Q: A phenylalanine on a target loop, flanked by alanine and serine, offers an aromatic ring at this site. The target is a redoxin domain-containing protein from Actinomycetes, and its partner is a 64-residue minibinder.

Target sequence: MLTTGETPRQVPLTEHTGRQVTLGGPAARPVLAVFVPFAFSPVCSDELSRLNTVLPELTAAADVVAVSCDPVASLRAWADHDGLGFPLLSDFWPHGAAAQTYGVFDPEQGHARRASVLLDTEGVIRWTTLSPAGKGRDPQLYLAAVGRLVGG

Starting binder: MKLSEEDKEIIREMLREVKGASPFEAQRILNRYTIDLEAEGKTELQYELIFAHNEYLRENFPDI

A model of the two together, with the target as the first chain:
Amino acid sequence: MLTTGETPRQVPLTEHTGRQVTLGGPAARPVLAVFVPFAFSPVCSDELSRLNTVLPELTAAADVVAVSCDPVASLRAWADHDGLGFPLLSDFWPHGAAAQTYGVFDPEQGHARRASVLLDTEGVIRWTTLSPAGKGRDPQLYLAAVGRLVGG
Amino acid sequence: MKLSEEDKEIIREMLREVKGASPFEAQRILNRYTIDLEAEGKTELQYELIFAHNEYLRENFPDI
């Protein structure tokens, strides 16, 4: 997994809406990238629903995206079904390219690990977290990390 | 809205094919069943296939 102070390569991805976007590099705002194993899975669905409840506070200071190796159509269905209010980025093709770039791809399972990365406006990693299988990430950790970054 | 009997059989076919599959293999199977459905105007079937696949993941891989 990449660590604080590293600058990941820019990775082109497709948003669940079909829009072409780039993860990493210079940006107007910090970016919180939340890697998830699979769309609709029980732990991932709980995690992203909880993230959705704190989204107004997070997006006051940072852009929030989730990244998974699911096809665009699956991510669109997931966002619609669960009412997710942030972009979902498809890392399906080339499979796991973004997850591999960040060192969070699980080649045995074929999906991303539960890792989150906070990028500053220059695309530098300022904070990371990694949770084991079966354990969801607490969105209060995101609020604290974003608050520390923008507060100083 | 009701799916046709043909559409319901397509869903059963996919579920038979995913039986015993890893999450990665099941995702590839789902993609093969759904890749052209939006262009064919079959969005209802597309969503139902995705939801059936989701239920397979929930039942078989509760830690994901």

How do they meet?

A: Binder helix 3 lies against that phenylalanine, target F40, while helix 2 covers target F38, P71 and F92. The binder's tail reaches target S41 and V43. All structures and outcomes here are computed predictions, with nothing measured.

Q: The first design is I50V+N54A+I64Y. Binder I50 packs against target F40, A73 and A77, N54 against F40, and I64 against F38 and S41. What happens?

A: The set is predicted to be harmless, about level with the start, which remains the running best. V50 adds target S74 and Y64 reaches target H111, but binder Q27 and D63 each lose a hydrogen bond. Gains and losses may cancel.

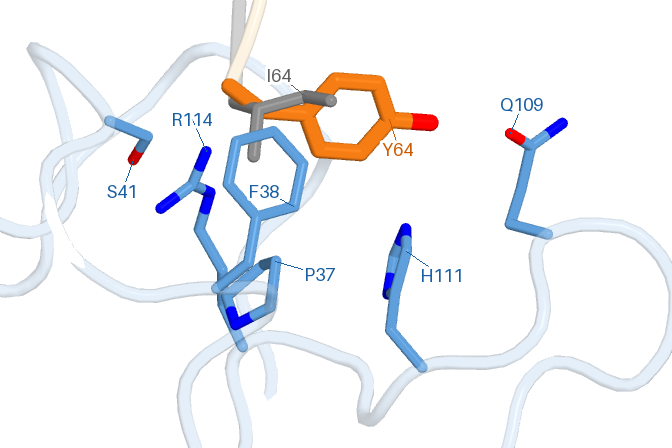
I64Y near target F38, S41 and H111, with the old side chain gray, the new one orange and target residues blue. Only one of the repeated predictions is pictured each time, with dashes for its possible hydrogen bonds; the text goes by what most predictions agree on, which may be fewer bonds.

Q: What about F51G, in helix 3, where the ring rests on target F40 and H81?

A: It is inferior by the score, and the binder cannot be placed reliably. Glycine removes the side chain and favors helices poorly, and either could matter.

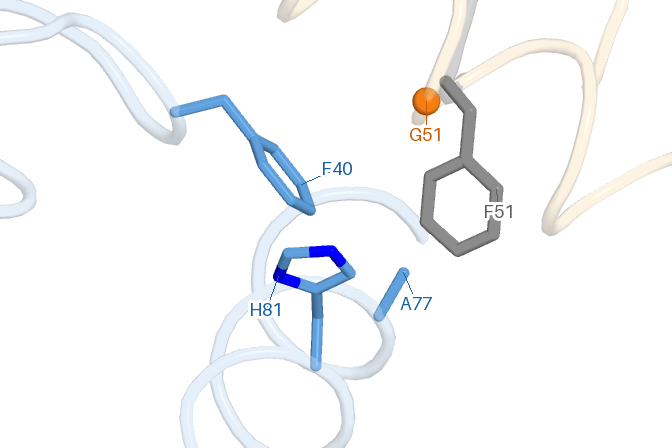
F51G beside target F40, A77 and H81.

Q: F61Y+I64T alters the tail. F61 grazes target P42, while I64 packs on target F38 and S41 and makes backbone hydrogen bonds with S41 and V43. How does it fare?

A: The pair is predicted to be harmful and leaves the binder's position uncertain. Threonine may be too small and polar for that patch, but the edits are not separated.

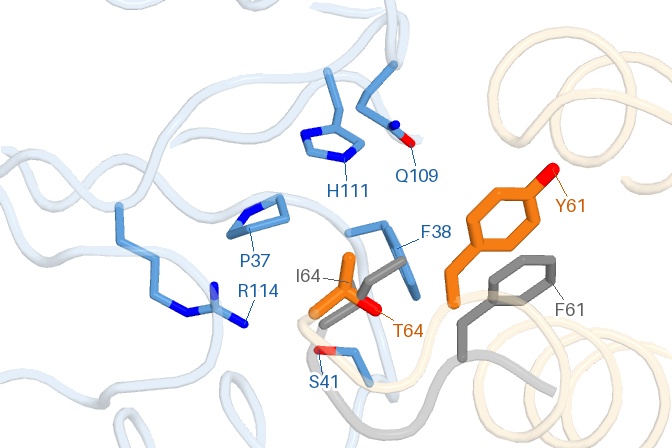
I64T and F61Y, with target F38, S41 and H111.

Q: And I50M, replacing the isoleucine against target F40, A73 and A77?

A: This design is inferior by the score, with no dependable docking. A long, flexible methionine may fit poorly where a compact, branched side chain sits.

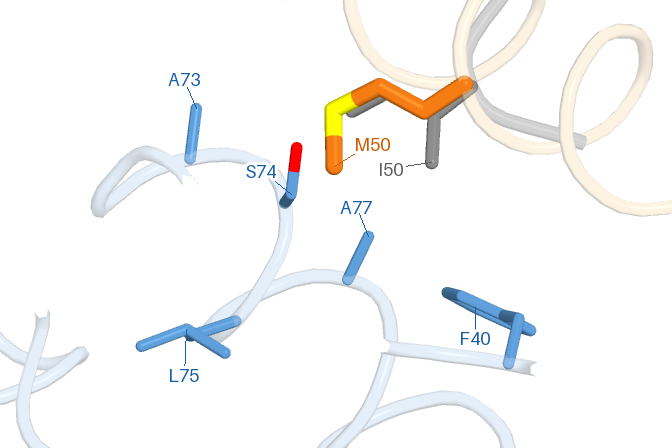
I50M among target F40, A73, S74 and A77.

Q: In R28F+F51L, R28 in helix 2 has no lasting target contact, and F51 touches target F40 and H81. What is the result?

A: Superior by the score, this becomes the running best. F28 packs against target F92 and H95, while L51 keeps F40. The added aromatic contact is a plausible source of the gain, though neither edit appears alone.

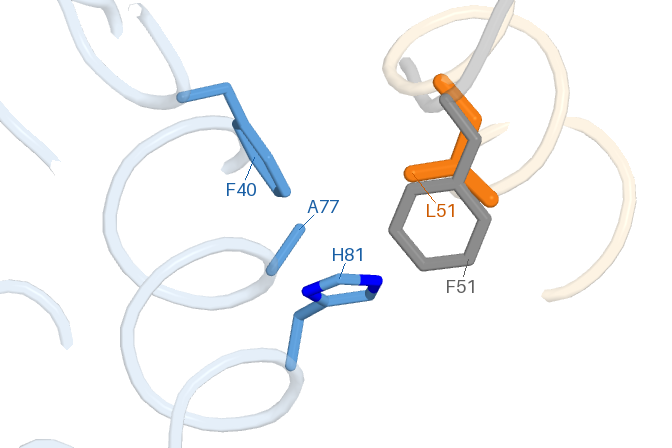
F51L near target F40, A77 and H81.

Q: F24V shrinks a helix 2 residue lying on target H95 and G110. Does it matter?

A: It is predicted to be helpful and is carried forward. V24 retains only G110, so the contacts do not explain the gain. Perhaps a smaller residue leaves more room for neighboring binder F28.

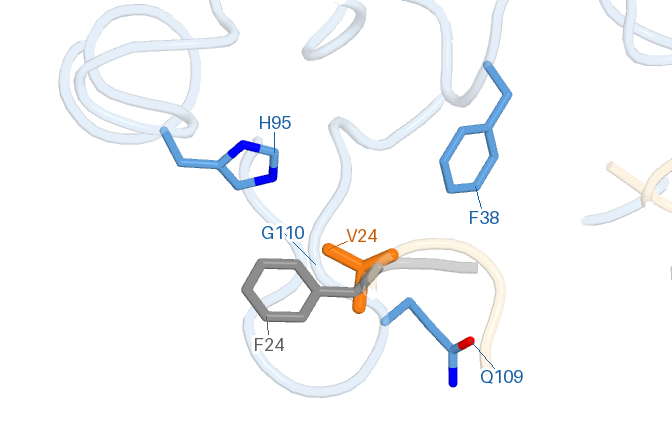
F24V near target F38, H95, Q109 and G110.

Q: Next is Y47D+D63G. Y47 in helix 3 packs on target A77, and D63 hydrogen-bonds with the target at R114 and G134. What follows?

A: The design is inferior by the score. D47 makes no stable contact, and G63 only brushes target V43, R114 and G134. Either loss could contribute, as could placing a negative charge near target D80.

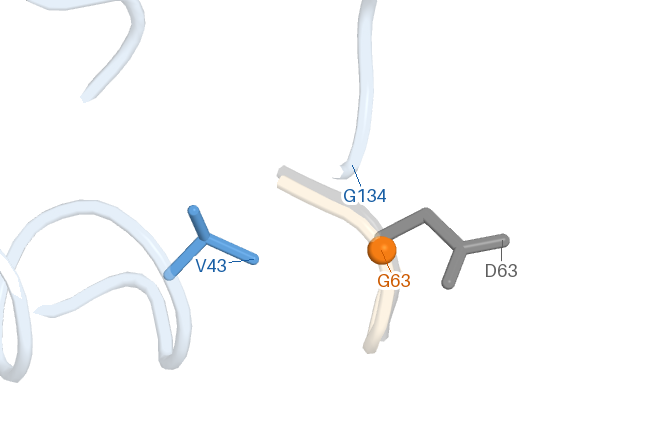
D63G with target V43 and G134.

Q: Consider Q27A+I50V+L57F. Q27 packs on target F38, P71 and F92 and hydrogen-bonds to D70 and the C69 backbone. I50 touches target F40, A73, S74 and A77, while L57 has no regular partner.

A: Together they are predicted to be harmful. F57 gains target F38, but A27 cannot make glutamine's hydrogen bonds, and V50 keeps only S74 and A77. Losing the polar anchor is a likely cause, though it is not isolated.

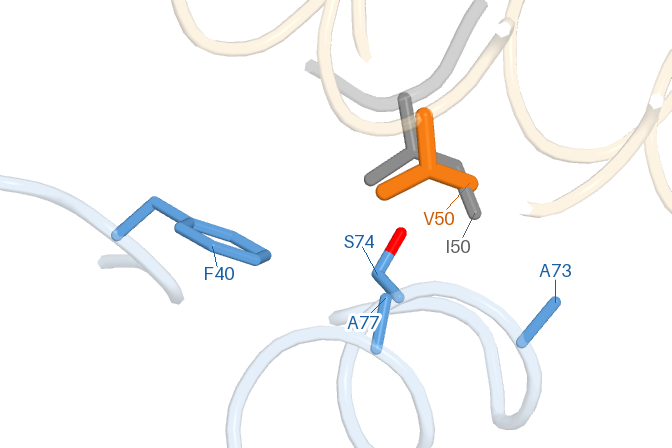
I50V facing target F40, A73, S74 and A77.

Q: What of F28Q+L51M+N54Q? F28 covers target F92 and H95, while L51 and N54 both meet target F40.

A: It is far inferior by the score. Q28 hardly reaches F92, and binder I50 loses F40. M51 and Q54 still touch F40, with Q54 adding a hydrogen bond to its backbone. That bond apparently cannot offset the lost hydrophobic packing.

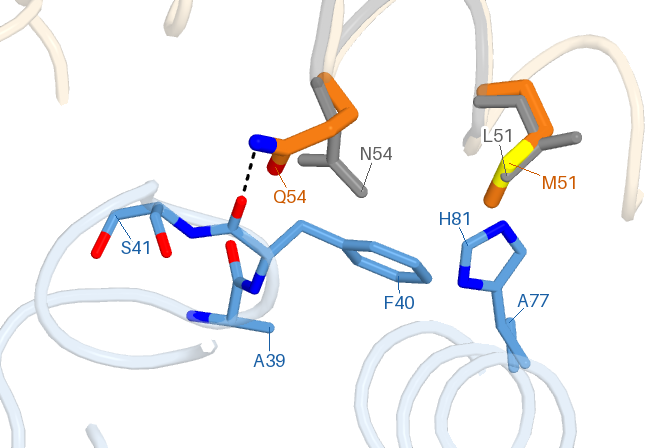
N54Q and L51M around target F40, S41 and H81.

Q: I64F changes just the last residue, which packs on target F38 and S41. How does that go?

A: It is predicted to be harmful. F64 keeps F38 and the backbone hydrogen bonds and adds target P37 and H111, but binder Q27 loses its bond to the target C69 backbone. In this setting the ring may nudge helix 2.

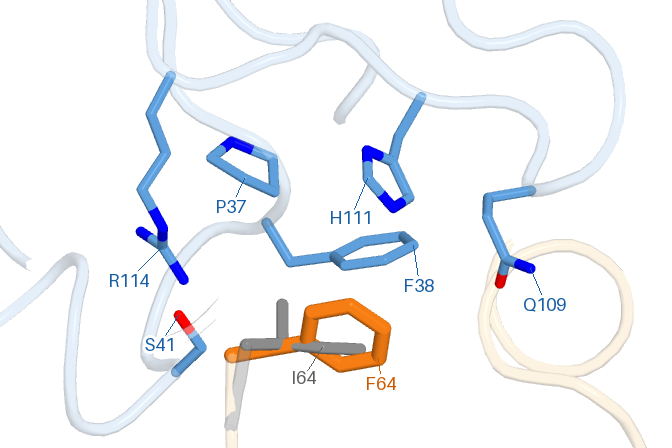
I64F near target P37, F38, S41 and H111.

Q: In P23I+Q46Y+R58L, P23 rests on target F38, Q46 skims target A73 and R76, and R58 lies on target P42. What comes of it?

A: The design is far inferior by the score and has no trustworthy placement. Replacing proline could reshape the start of helix 2, or tyrosine could crowd the target helix, but no single cause can be assigned.

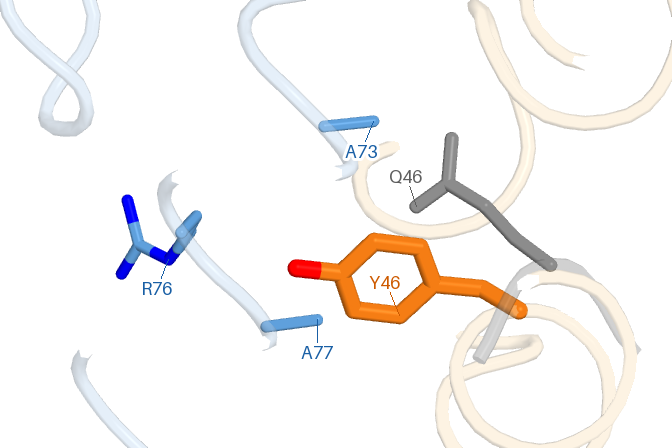
Q46Y beside target A73, R76 and A77.

Q: How about I10T+I50V+N54A? I10 in helix 1 has no persistent target contact, I50 meets target F40, A73, S74 and A77, and N54 meets F40.

A: The trio is predicted to be helpful and becomes the running best. The contacts are unchanged and do not explain why. Alanine favors helices, and smaller residues may seat F40 better, but the same two helix 3 edits bring no gain alongside I64Y in the first design.

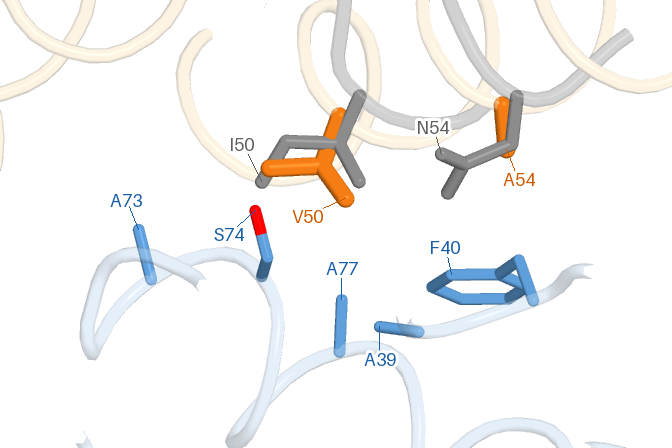
I50V and N54A around target F40, A73, S74 and A77.

Q: Y47L+I64H replaces the tyrosine on target A77 and the isoleucine on target F38 and S41. What is the verdict?

A: By the score, it is far inferior. L47 keeps A77, and H64 touches target F38, H111 and R114 but loses the backbone bonds with S41 and V43. Binder P23 and Q27 also leave F38, suggesting that the disturbance spreads beyond the tail.

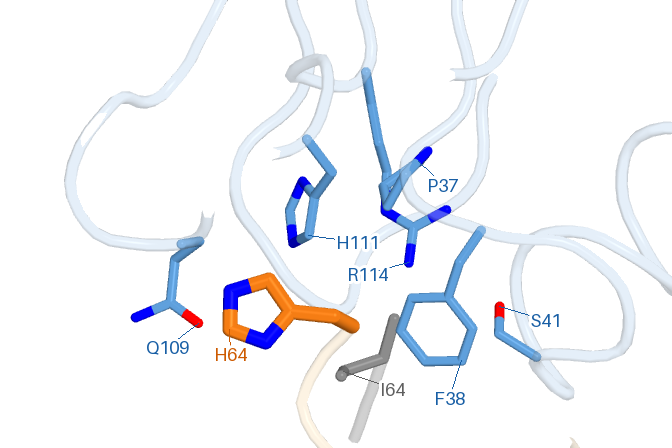
I64H near target F38, S41, H111 and R114.

Q: And N31S+V50A? N31 in helix 2 lies on target P71 and F92, and V50 on target F40, A73, S74 and A77.

A: This pair is predicted to be very harmful. S31 keeps both partners, but A50 loses F40 and scarcely reaches the others. Alanine probably underfills that space, although the serine may share the blame.

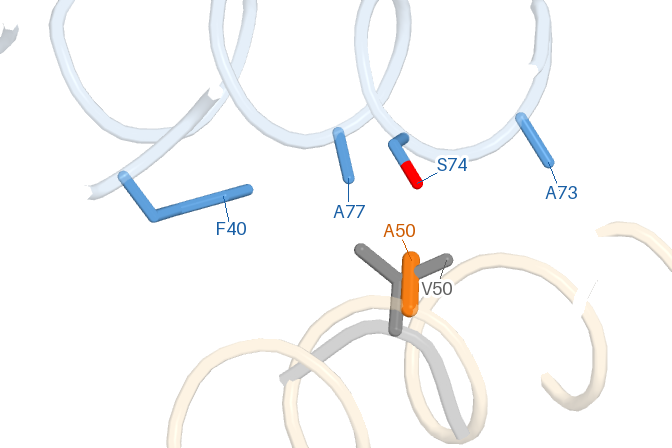
V50A facing target F40, A73, S74 and A77.

Q: Q27F puts a ring where glutamine touches target F38 and hydrogen-bonds to D70 and the C69 backbone. What does it do?

A: It proves far inferior by the score. F27 packs widely, on target F38, F92, H95, G110 and H111, but both hydrogen bonds disappear, and binder P23 loses F38. The extra packing seems a poor substitute for a polar partner to D70.

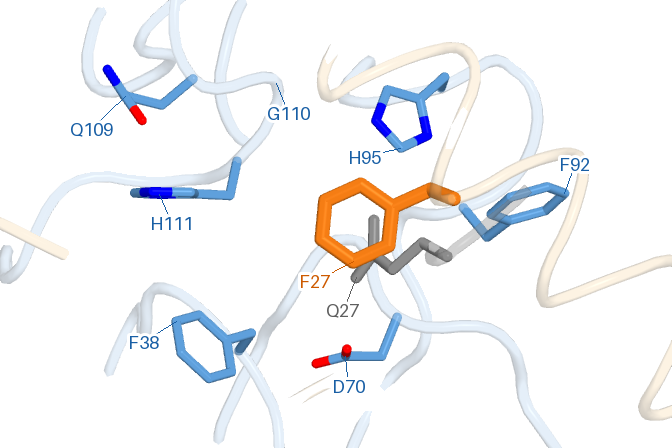
Q27F among target F38, D70, F92 and H95.

Q: In D63L+I64F, D63 now only grazes target V43, R114 and G134, while I64 packs on target F38 and S41 and bonds with the S41 and V43 backbone. How does it compare?

A: It is far superior by the score, and both edits are kept. L63 has no steady partner, while F64 gives up the backbone bonds and packs on target F38, F40, S41 and P42. Binder R58 gains a hydrogen bond to the F40 backbone and L51 reaches target H81, though Q27 loses its C69 bond. Since I64F alone is predicted to be harmful in an earlier background, L63 or the intervening edits may let the ring settle differently.

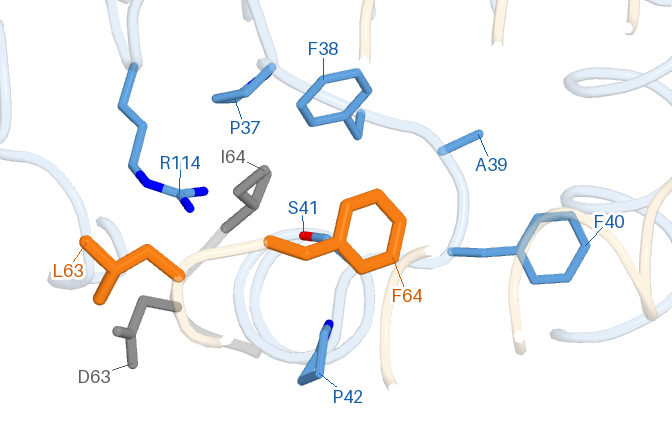
I64F and D63L near target F38, F40, S41 and P42.

Q: Which design is best overall?

A: That last one, carrying I10T+F24V+R28F+I50V+F51L+N54A+D63L+I64F. It is far superior to the start by the score, and its interface is confidently predicted.

Final binder: MKLSEEDKETIREMLREVKGASPVEAQFILNRYTIDLEAEGKTELQYELVLAHAEYLRENFPLF

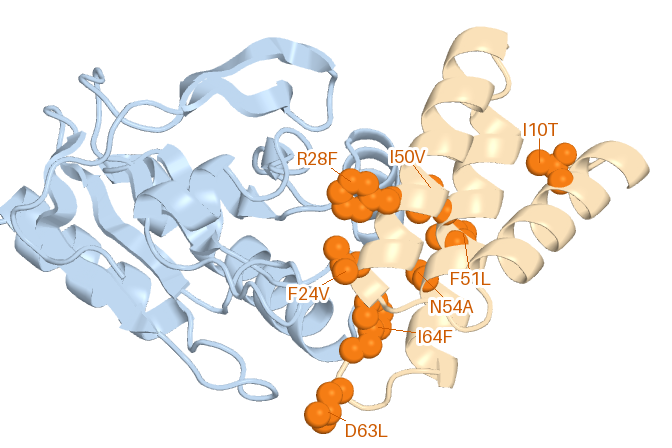
The final complex, with the target pale blue, the binder pale orange and side chains that differ from the start shown as orange spheres.

Q: What does this target want from a binder?

A: The predictions favor hydrophobic packing around target F40: a compact, branched residue at binder position 50, leucine at 51, alanine at 54 and, in the context of L63, phenylalanine at 64. Binder R58 adds a backbone hydrogen bond there, and Y47 covers target A77 and H81.

On helix 2, they favor glutamine at 27 for target D70, an aromatic ring at 28 for target F92 and H95, and valine over phenylalanine at 24. Binder P23 rests on target F38, and binder E38 forms a salt bridge with target R76.

They disfavor methionine at 50, glycine at 51 and phenylalanine at 27. With less certainty, since these come with other edits, they also disfavor alanine at 27 or 50 and threonine or histidine at 64. More contacts do not guarantee better predicted binding, and a tail residue needs judging together with its neighbors.